The starting design is a 63-residue minibinder modelled against a bacterial chemotaxis phosphatase CheX-like domain-containing protein.

Target sequence: MDAKLINPFVDAFTTVMPMLGFPEPTRTKLYAASTRAKSLGVSVLVGFTKQIRGNVVYNMSEDTAKFIASTMMMGMPVETFDEMAQSAISELSNMLTANTATNITGLGLDVDISTPSLTVGSDFEVKISDGQYLVVEMDLSGKLVELDIAVDQN

Starting binder: NIKIIFLLSKKGGEKEKKLSSFNRRLIKMLRKFAKKEGKKVVLKRFKDKGQYFLQIDVIPANQ

Predicted complex (target, then binder):
Amino acid sequence: MDAKLINPFVDAFTTVMPMLGFPEPTRTKLYAASTRAKSLGVSVLVGFTKQIRGNVVYNMSEDTAKFIASTMMMGMPVETFDEMAQSAISELSNMLTANTATNITGLGLDVDISTPSLTVGSDFEVKISDGQYLVVEMDLSGKLVELDIAVDQN
Amino acid sequence: NIKIIFLLSKKGGEKEKKLSSFNRRLIKMLRKFAKKEGKKVVLKRFKDKGQYFLQIDVIPANQ
């Protein structure tokens, strides 16, 4: 895991979330973890290819996902994490990862990204890496969003 | 809160400015809500740093 590749993800998060109507988020923690990320209830995985290889997982509780989806729908209430709310979180993940890819291209590296893979549940884990990955905890209006980052330059 | 900005998809070959399924459904929902509240939905597309964006505003209909 190349630590220089963290900033593209953090910068994308702090750029995109205000566009969607949130106050500017802040990074609260950064630490290393191994192989599997314990889901908070909603996990979205996006893969990277070409000169950057690996995965990112956007990890949040279902309540946080509902809050985000509601804000993306201009405050409409989200009572259940239904198809429309899940579509909102998938759209968010596309925006975040596409902006990250643009930031990486600005470093002179060619990248492609996959479509998002959204999983909802309790007591599940996501395999993000065969080795180490980095966790960035973001505070978004008092709510936790985890960026689980396992990318390297080929 | 009255303004929200989305990144437009590049998928679909030559139609790189295509609205996502989520955006299309959201716009329909907002138009129905806005009409009921005496408001209108204003859409603006713009380009910044080689990317295309959709701005959605809901404003009073007499503006």
């Amino acid at each position: 895991m190349d630590a220089k590749l963290i900033n593209p993800f953090v910068d994308a998060f702090t750029t995109v979330m205000p566009m969607l109507g949130f106050p500017e988020p802040t990074r609260t923690k950064l630490y290393a973890a191994s192989t599997r990320a314990k889901s908070l209830g909603v996990s979205v995985l996006v893969g990277f290819t070409k000169q950057i290889r690996g995965n990112v997982v956007y990890n949040m509780s279902e309540d946080t996902a509902k809050f985000i989806a509601s804000t993306m729908m201009m405050g409409m209430p989200v009572e259940t994490f239904d198809e429309m709310a899940q579509s909102a979180i998938s759209e968010l993940s596309n925006m975040l990862t596409a902006n990250t890819a643009t930031n990486i291209t600005g470093l002179g590296l060619d990248v492609d990204i996959s479509t998002p893979s959204l999983t909802v549940g309790s007591d599940f884990e996501v395999k993000i890496s065969d080795g180490q990955y980095l966790v960035v905890e973001m505070d978004l209006s008092g709510k936790l969003v985890e960026l689980d980052i396992a990318v390297d330059q080929n | 809160n009255i303004k929200i900005i989305f990144l437009l998809s590049k998928k679909g070959g030559e139609k790189e400015k295509k609205l996502s399924s989520f955006n299309r459904r959201l716009i329909k929902m907002l138009r129905k809500f806005a009409k009921k509240e005496g408001k209108k939905v204003v859409l603006k597309r713009f380009k910044d740093k080689g990317q295309y964006f959709l701005q959605i505003d809901v404003i009073p209909a007499n503006q």

The binder sits on a methionine-rich surface. Its first strand lays Ile4, Ile5, Phe6 and Leu7 across target Met19, Leu20, Met72, Met74 and Met95. Its first helix contributes Phe22, Arg25, Leu26, Met29 and Leu30, with further contacts from loop residue Ser20 and from Phe53 and Val58 in the third strand.

All structures and effects here are computed predictions, judged at the interface, rather than measurements. Each candidate is built on and compared with the reference, the best design so far.

## Candidate 1

The helix mutation p.Phe22Trp ranks far worse. Binder Phe22 nestles among target Met72, Met73, Met84, Ser87, Ala88 and Glu91, whereas the tryptophan variant has no reliable placement. The larger ring probably overfills this pocket.

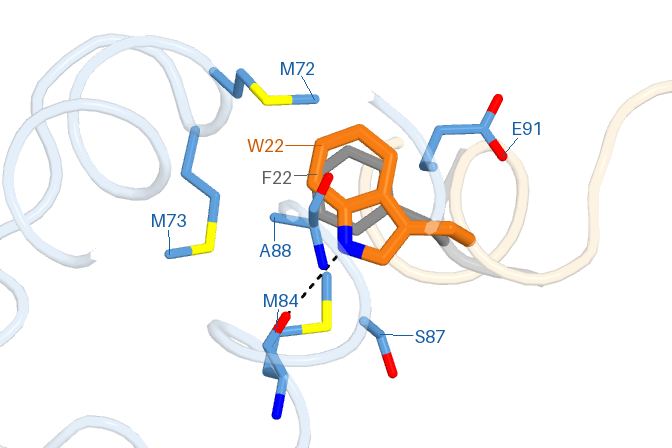
Close-up of p.Phe22Trp, with the old side chain gray, the new one orange and target residues, including Met72, Met73 and Met84, blue. Each close-up shows one of several predicted models, with close polar atoms joined by dashes; a bond that most other predictions lack is treated as absent in the text.

## Candidate 2

With p.Lys11Arg, predicted binding is essentially unchanged, and the reference stays. Neither positively charged side chain makes steady target contact from this loop.

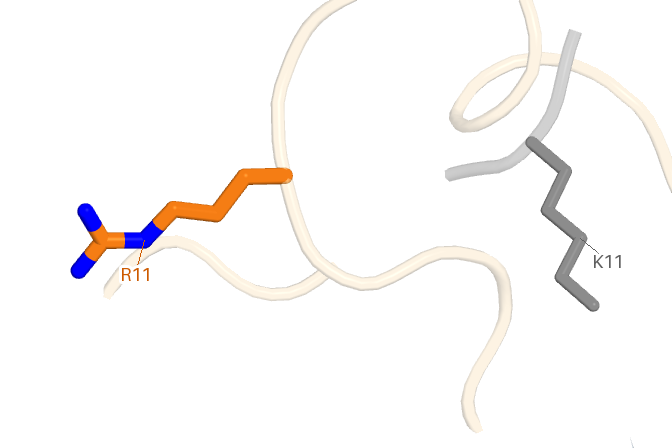
The p.Lys11Arg site, old binder overlaid on the new pose, with no target residue near enough to draw.

## Candidate 3

The mutation p.Phe6Val is expected to reduce affinity sharply. Binder Phe6 reaches from the first strand to target Leu20 and Met95. With valine the pose becomes uncertain, perhaps because the shorter side chain leaves a gap.

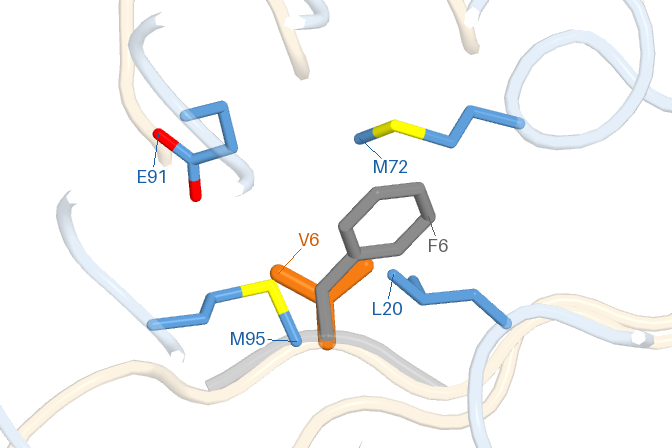
The p.Phe6Val variant overlaid on the earlier pose, beside target Leu20, Met72, Glu91 and Met95.

## Candidate 4

The mutation p.Phe33Lys gives a better predicted binder and becomes the reference. Phenylalanine at this helix position only grazes target Met76, while lysine rests against it. Its flexible hydrocarbon stem may fit the methionine better while leaving the charge in water.

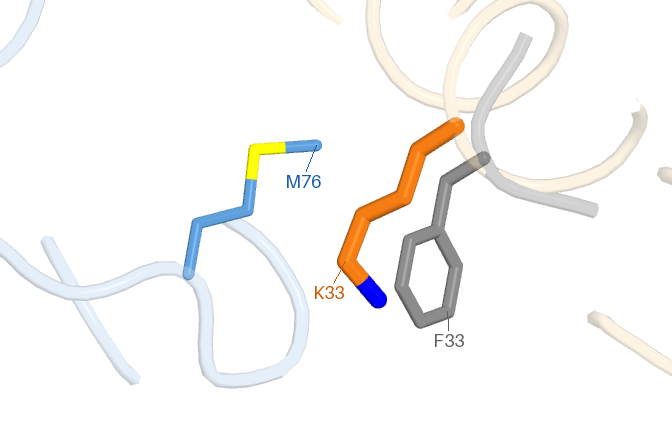
Close-up of p.Phe33Lys with target Met76.

## Candidate 5

In the first strand, p.Ile4Phe brings a large predicted loss. The ring keeps isoleucine's contacts with target Leu20, Met72 and Met74 and adds Thr71. Elsewhere, binder Gln51 gains a hydrogen bond to target Thr102, but binder Arg25 loses its salt bridge to target Glu83. The added bulk may shift the interface unfavorably despite the new contacts.

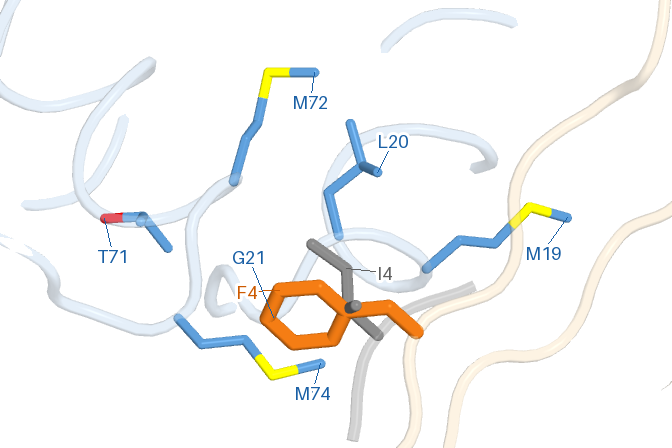
The p.Ile4Phe site among target residues including Leu20, Thr71, Met72 and Met74.

## Candidate 6

The p.Ser20Tyr candidate is predicted to bind far worse. In the reference, this loop serine lightly brushes target Glu91; with tyrosine, no convincing complex emerges. A position with little contact may still lack room for a ring.

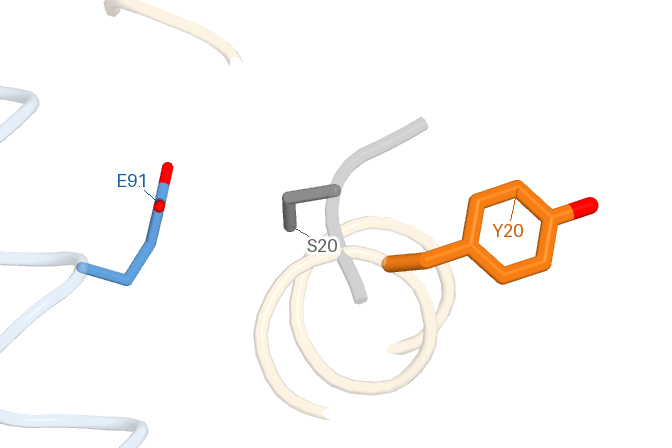
Close-up of p.Ser20Tyr with target Glu91.

## Candidate 7

The pair p.Met29Ala/p.Phe53Trp ranks far worse. Binder Met29 lies against target Met76 and Met84, and binder Phe53 against target Met19, but the variant cannot be placed reliably. Lost helix packing, crowding at the third strand or both could be responsible.

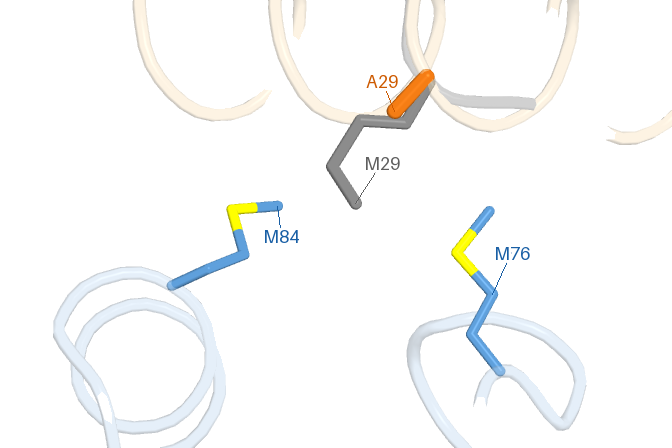
The p.Met29Ala site, variant overlaid on the earlier pose, with target Met76 and Met84.

## Candidate 8

Combining p.Ser20Tyr/p.Phe53Trp makes a much poorer predicted binder. The original residues sit by target Glu91 and Met19, respectively, and enlarging both leaves the pose unresolved. Since p.Ser20Tyr does this alone, the effect of p.Phe53Trp remains unknown.

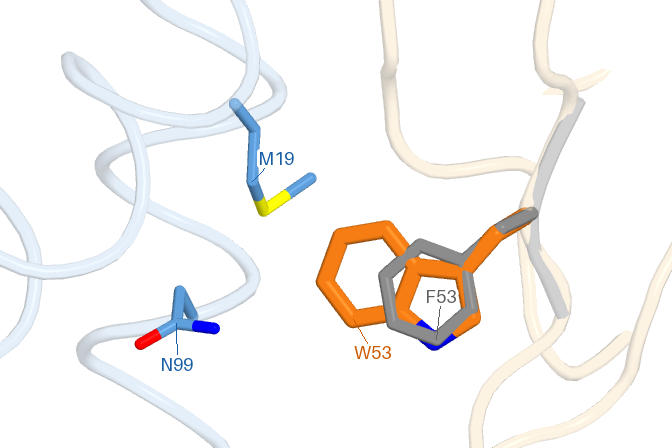
The p.Phe53Trp site, variant overlaid on the earlier pose, with target Met19 and Asn99.

## Candidate 9

With p.Leu7Lys/p.Phe22Asp, expected affinity falls steeply. Binder Leu7 normally meets target Met95, and binder Phe22 fills its methionine-lined pocket; the variant finds no dependable fit. Burying charge against nonpolar side chains is costly, a plausible cause at either position.

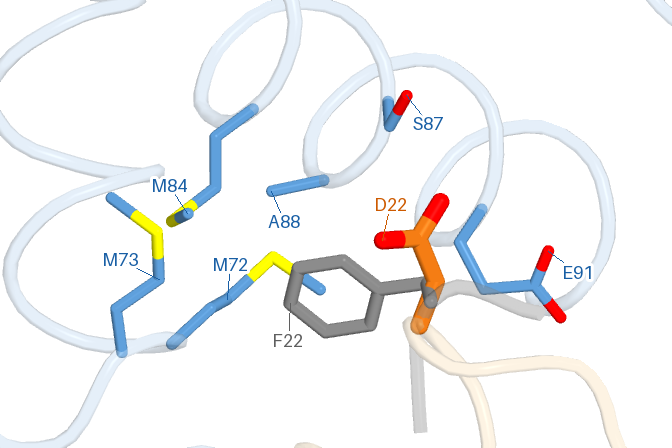
Close-up of p.Phe22Asp among target residues including Met73, Met84 and Glu91.

## Candidate 10

The helix mutation p.Arg25His produces a large predicted loss. Arginine forms a salt bridge with target Glu83 and leans on Met84, while histidine leaves the binding mode in doubt. Shorter and mostly neutral, it may serve neither role.

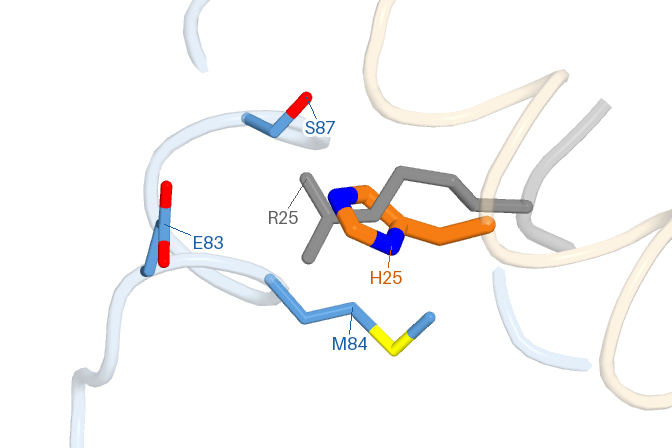
Close-up of p.Arg25His with target Glu83, Met84 and Ser87.

## Candidate 11

A binder carrying p.Phe22His is predicted to bind far worse. Phenylalanine's seat around target Met73 and Ala88 gives way to an uncertain pose. Histidine is aromatic but smaller and more polar, suggesting that a ring alone is insufficient.

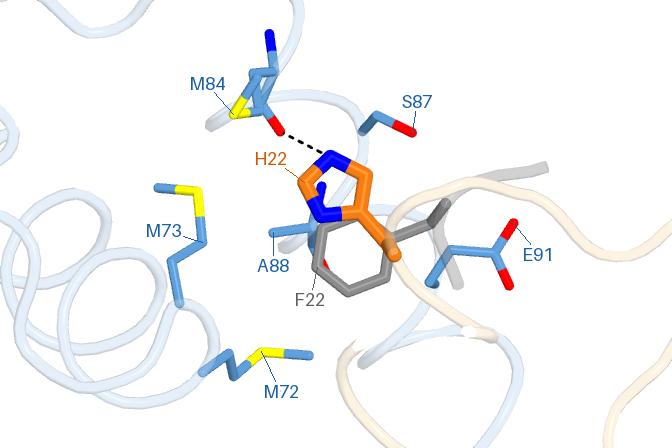
The p.Phe22His site among target residues including Met73, Met84 and Ala88.

## Candidate 12

The loop pair p.Gly12Lys/p.Lys17Pro ranks better, and both mutations join p.Phe33Lys in the reference. Neither position holds steady target contact before or after, so contacts do not explain the gain. Replacing glycine and adding proline might stiffen the loop, but neither mutation is tested alone.

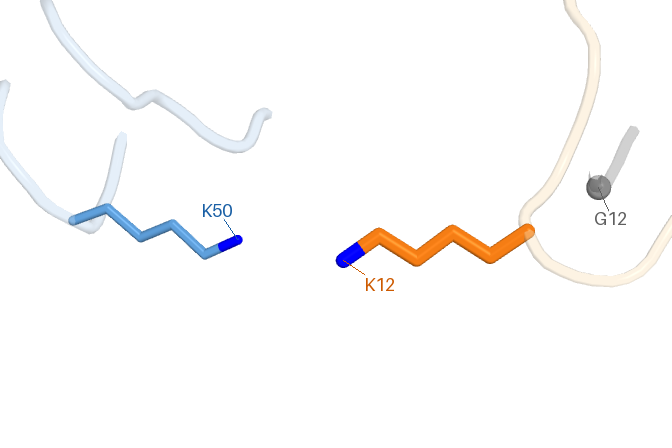
The p.Gly12Lys site, old binder overlaid on the new pose, with target Lys50.

## Candidate 13

The mutation p.Arg25Lys ranks about level and is not kept. Lysine lies against target Met84, as arginine does in this reference, and binder Ile2 gains contact with target Met74. Given the histidine result, a long, positive side chain seems to be what matters.

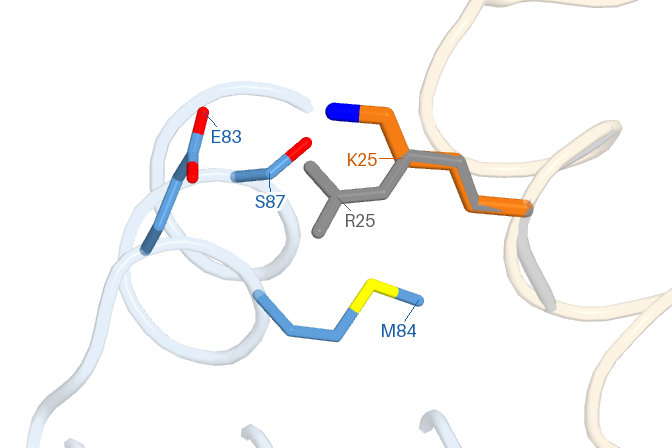
Close-up of p.Arg25Lys with target Glu83, Met84 and Ser87.

## Candidate 14

In the helix, p.Leu26Trp is expected to reduce affinity greatly. Leucine contacts target Met73; tryptophan instead meets target Leu20 and Met95 and hydrogen-bonds to the Met72 backbone. The binder sits differently, suggesting that the original arrangement cannot accommodate the large ring.

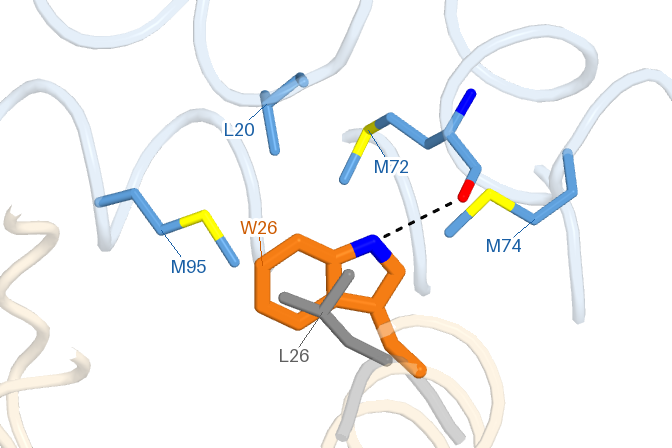
The p.Leu26Trp site, old binder overlaid on the new pose, with target Leu20, Met72, Met74 and Met95.

## Candidate 15

The pair p.Lys12Asp/p.Phe22Met yields a far poorer predicted binder, with no trustworthy pose. Binder Lys12 has no stable partner in the reference, whereas Phe22 occupies the pocket. Losing the flat ring is a likely cause, though the loop's charge reversal cannot be excluded.

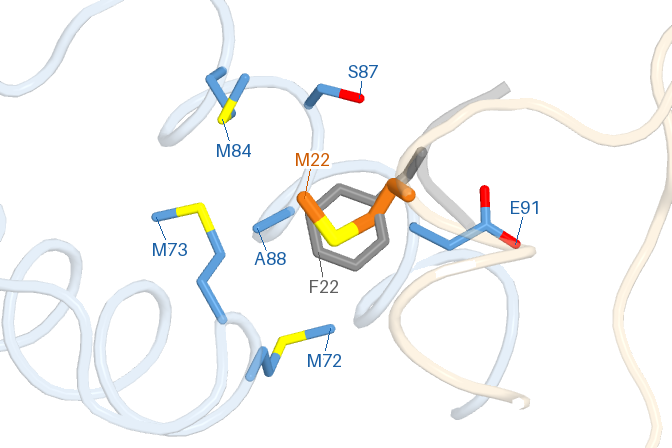
Close-up of p.Phe22Met among target residues including Met72, Met73 and Met84.

## Candidate 16

The strand mutation p.Phe6Trp ranks far worse. Phenylalanine fits against target Leu20 and Met95, but tryptophan gives no well-defined complex. With valine also disfavored, this site appears selective for size and shape.

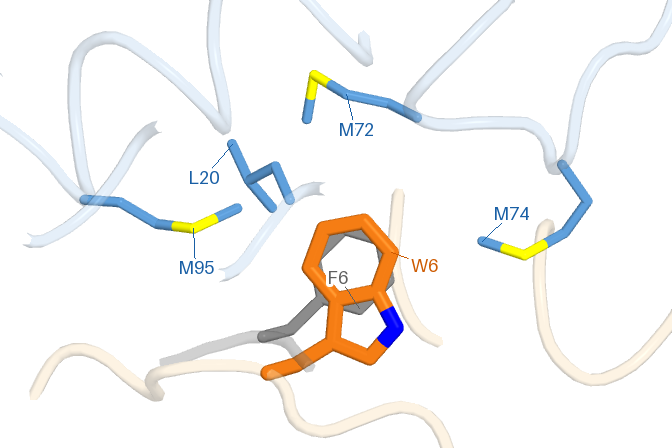
Close-up of p.Phe6Trp with target Leu20, Met72, Met74 and Met95.

## Candidate 17

The mutation p.Ile2Lys is expected to enhance affinity and is added to the reference. Both side chains only skim target Met74 from the first strand. Elsewhere, binder Lys11 gains a salt bridge to target Asp112 while nearing the like-charged Lys50, and binder Leu30 loses contact with target Met76. The benefit may be indirect, as local contacts do not explain it.

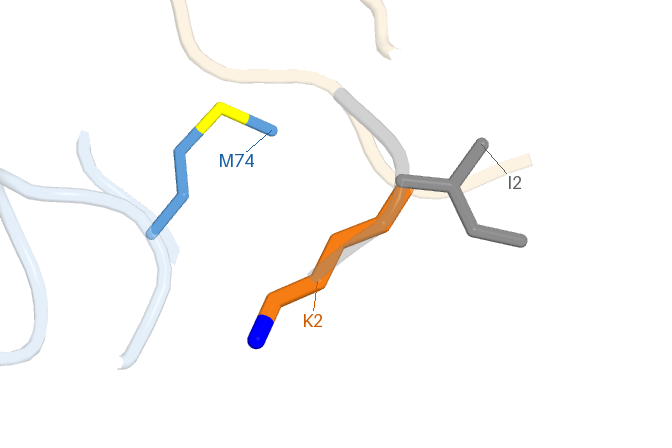
Close-up of p.Ile2Lys with target Met74.

## Candidate 18

With p.Ser9Asp/p.Met29Gln, the design is predicted to bind worse. Binder loop position 9 loses its faint contact with target Ala98, and helix position 29 keeps target Met76 but loses Met84. Binder Leu30 regains target Met76, while binder Lys11 leaves target Asp112 and Lys50, and binder Gln51 loses its hydrogen bond to target Thr102. Polar glutamine may suit the methionines less well, but either mutation could be responsible.

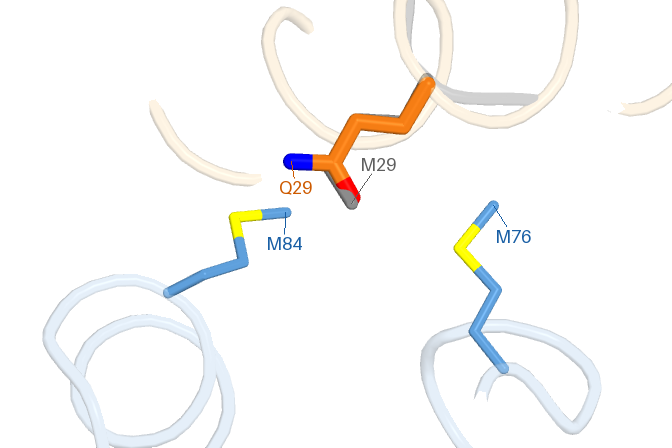
Close-up of p.Met29Gln with target Met76 and Met84.

## The resulting design

The best design is candidate 17, which carries p.Ile2Lys/p.Gly12Lys/p.Lys17Pro/p.Phe33Lys. It ranks far better than the start, and its interface is predicted with confidence.

Final binder: NKKIIFLLSKKKGEKEPKLSSFNRRLIKMLRKKAKKEGKKVVLKRFKDKGQYFLQIDVIPANQ

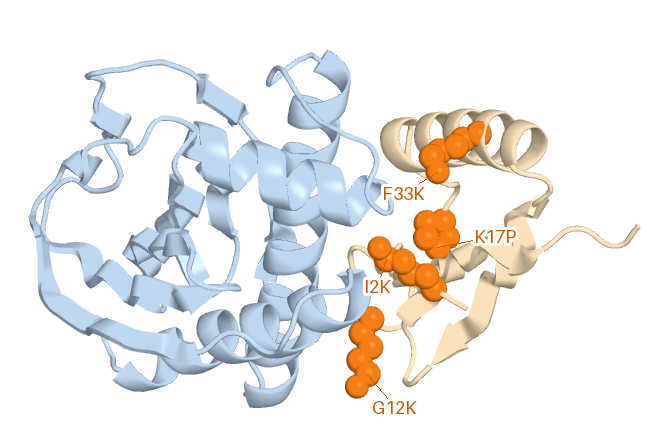
The whole final complex, target pale blue and binder pale orange, with side chains that differ from the start as orange spheres.

The predictions favor a closely fitted hydrophobic face against this target's methionines. On the binder, phenylalanine is preferred at position 22, in the pocket, and at position 6, against target Leu20 and Met95. Binder Ile4 and Leu26 fare better than the aromatic replacements tried. Binder Leu7, Met29, Leu30, Phe53 and Val58 complete the face, and Ile5 makes a backbone hydrogen bond with target Met19, though none of these is varied alone.

Around that face, the predictions favor a small residue at binder position 20, where serine hydrogen-bonds to target Glu91, arginine or lysine at 25, and lysine at 2 and 33. Binder Lys12 and Pro17 are favored as a pair, with Lys12 reaching target Thr102 in the final model. The changes to avoid are bulky rings at binder positions 4, 20 and 26, histidine at 25, and larger, smaller or more polar substitutes for Phe22, along with shrinking or enlarging Phe6.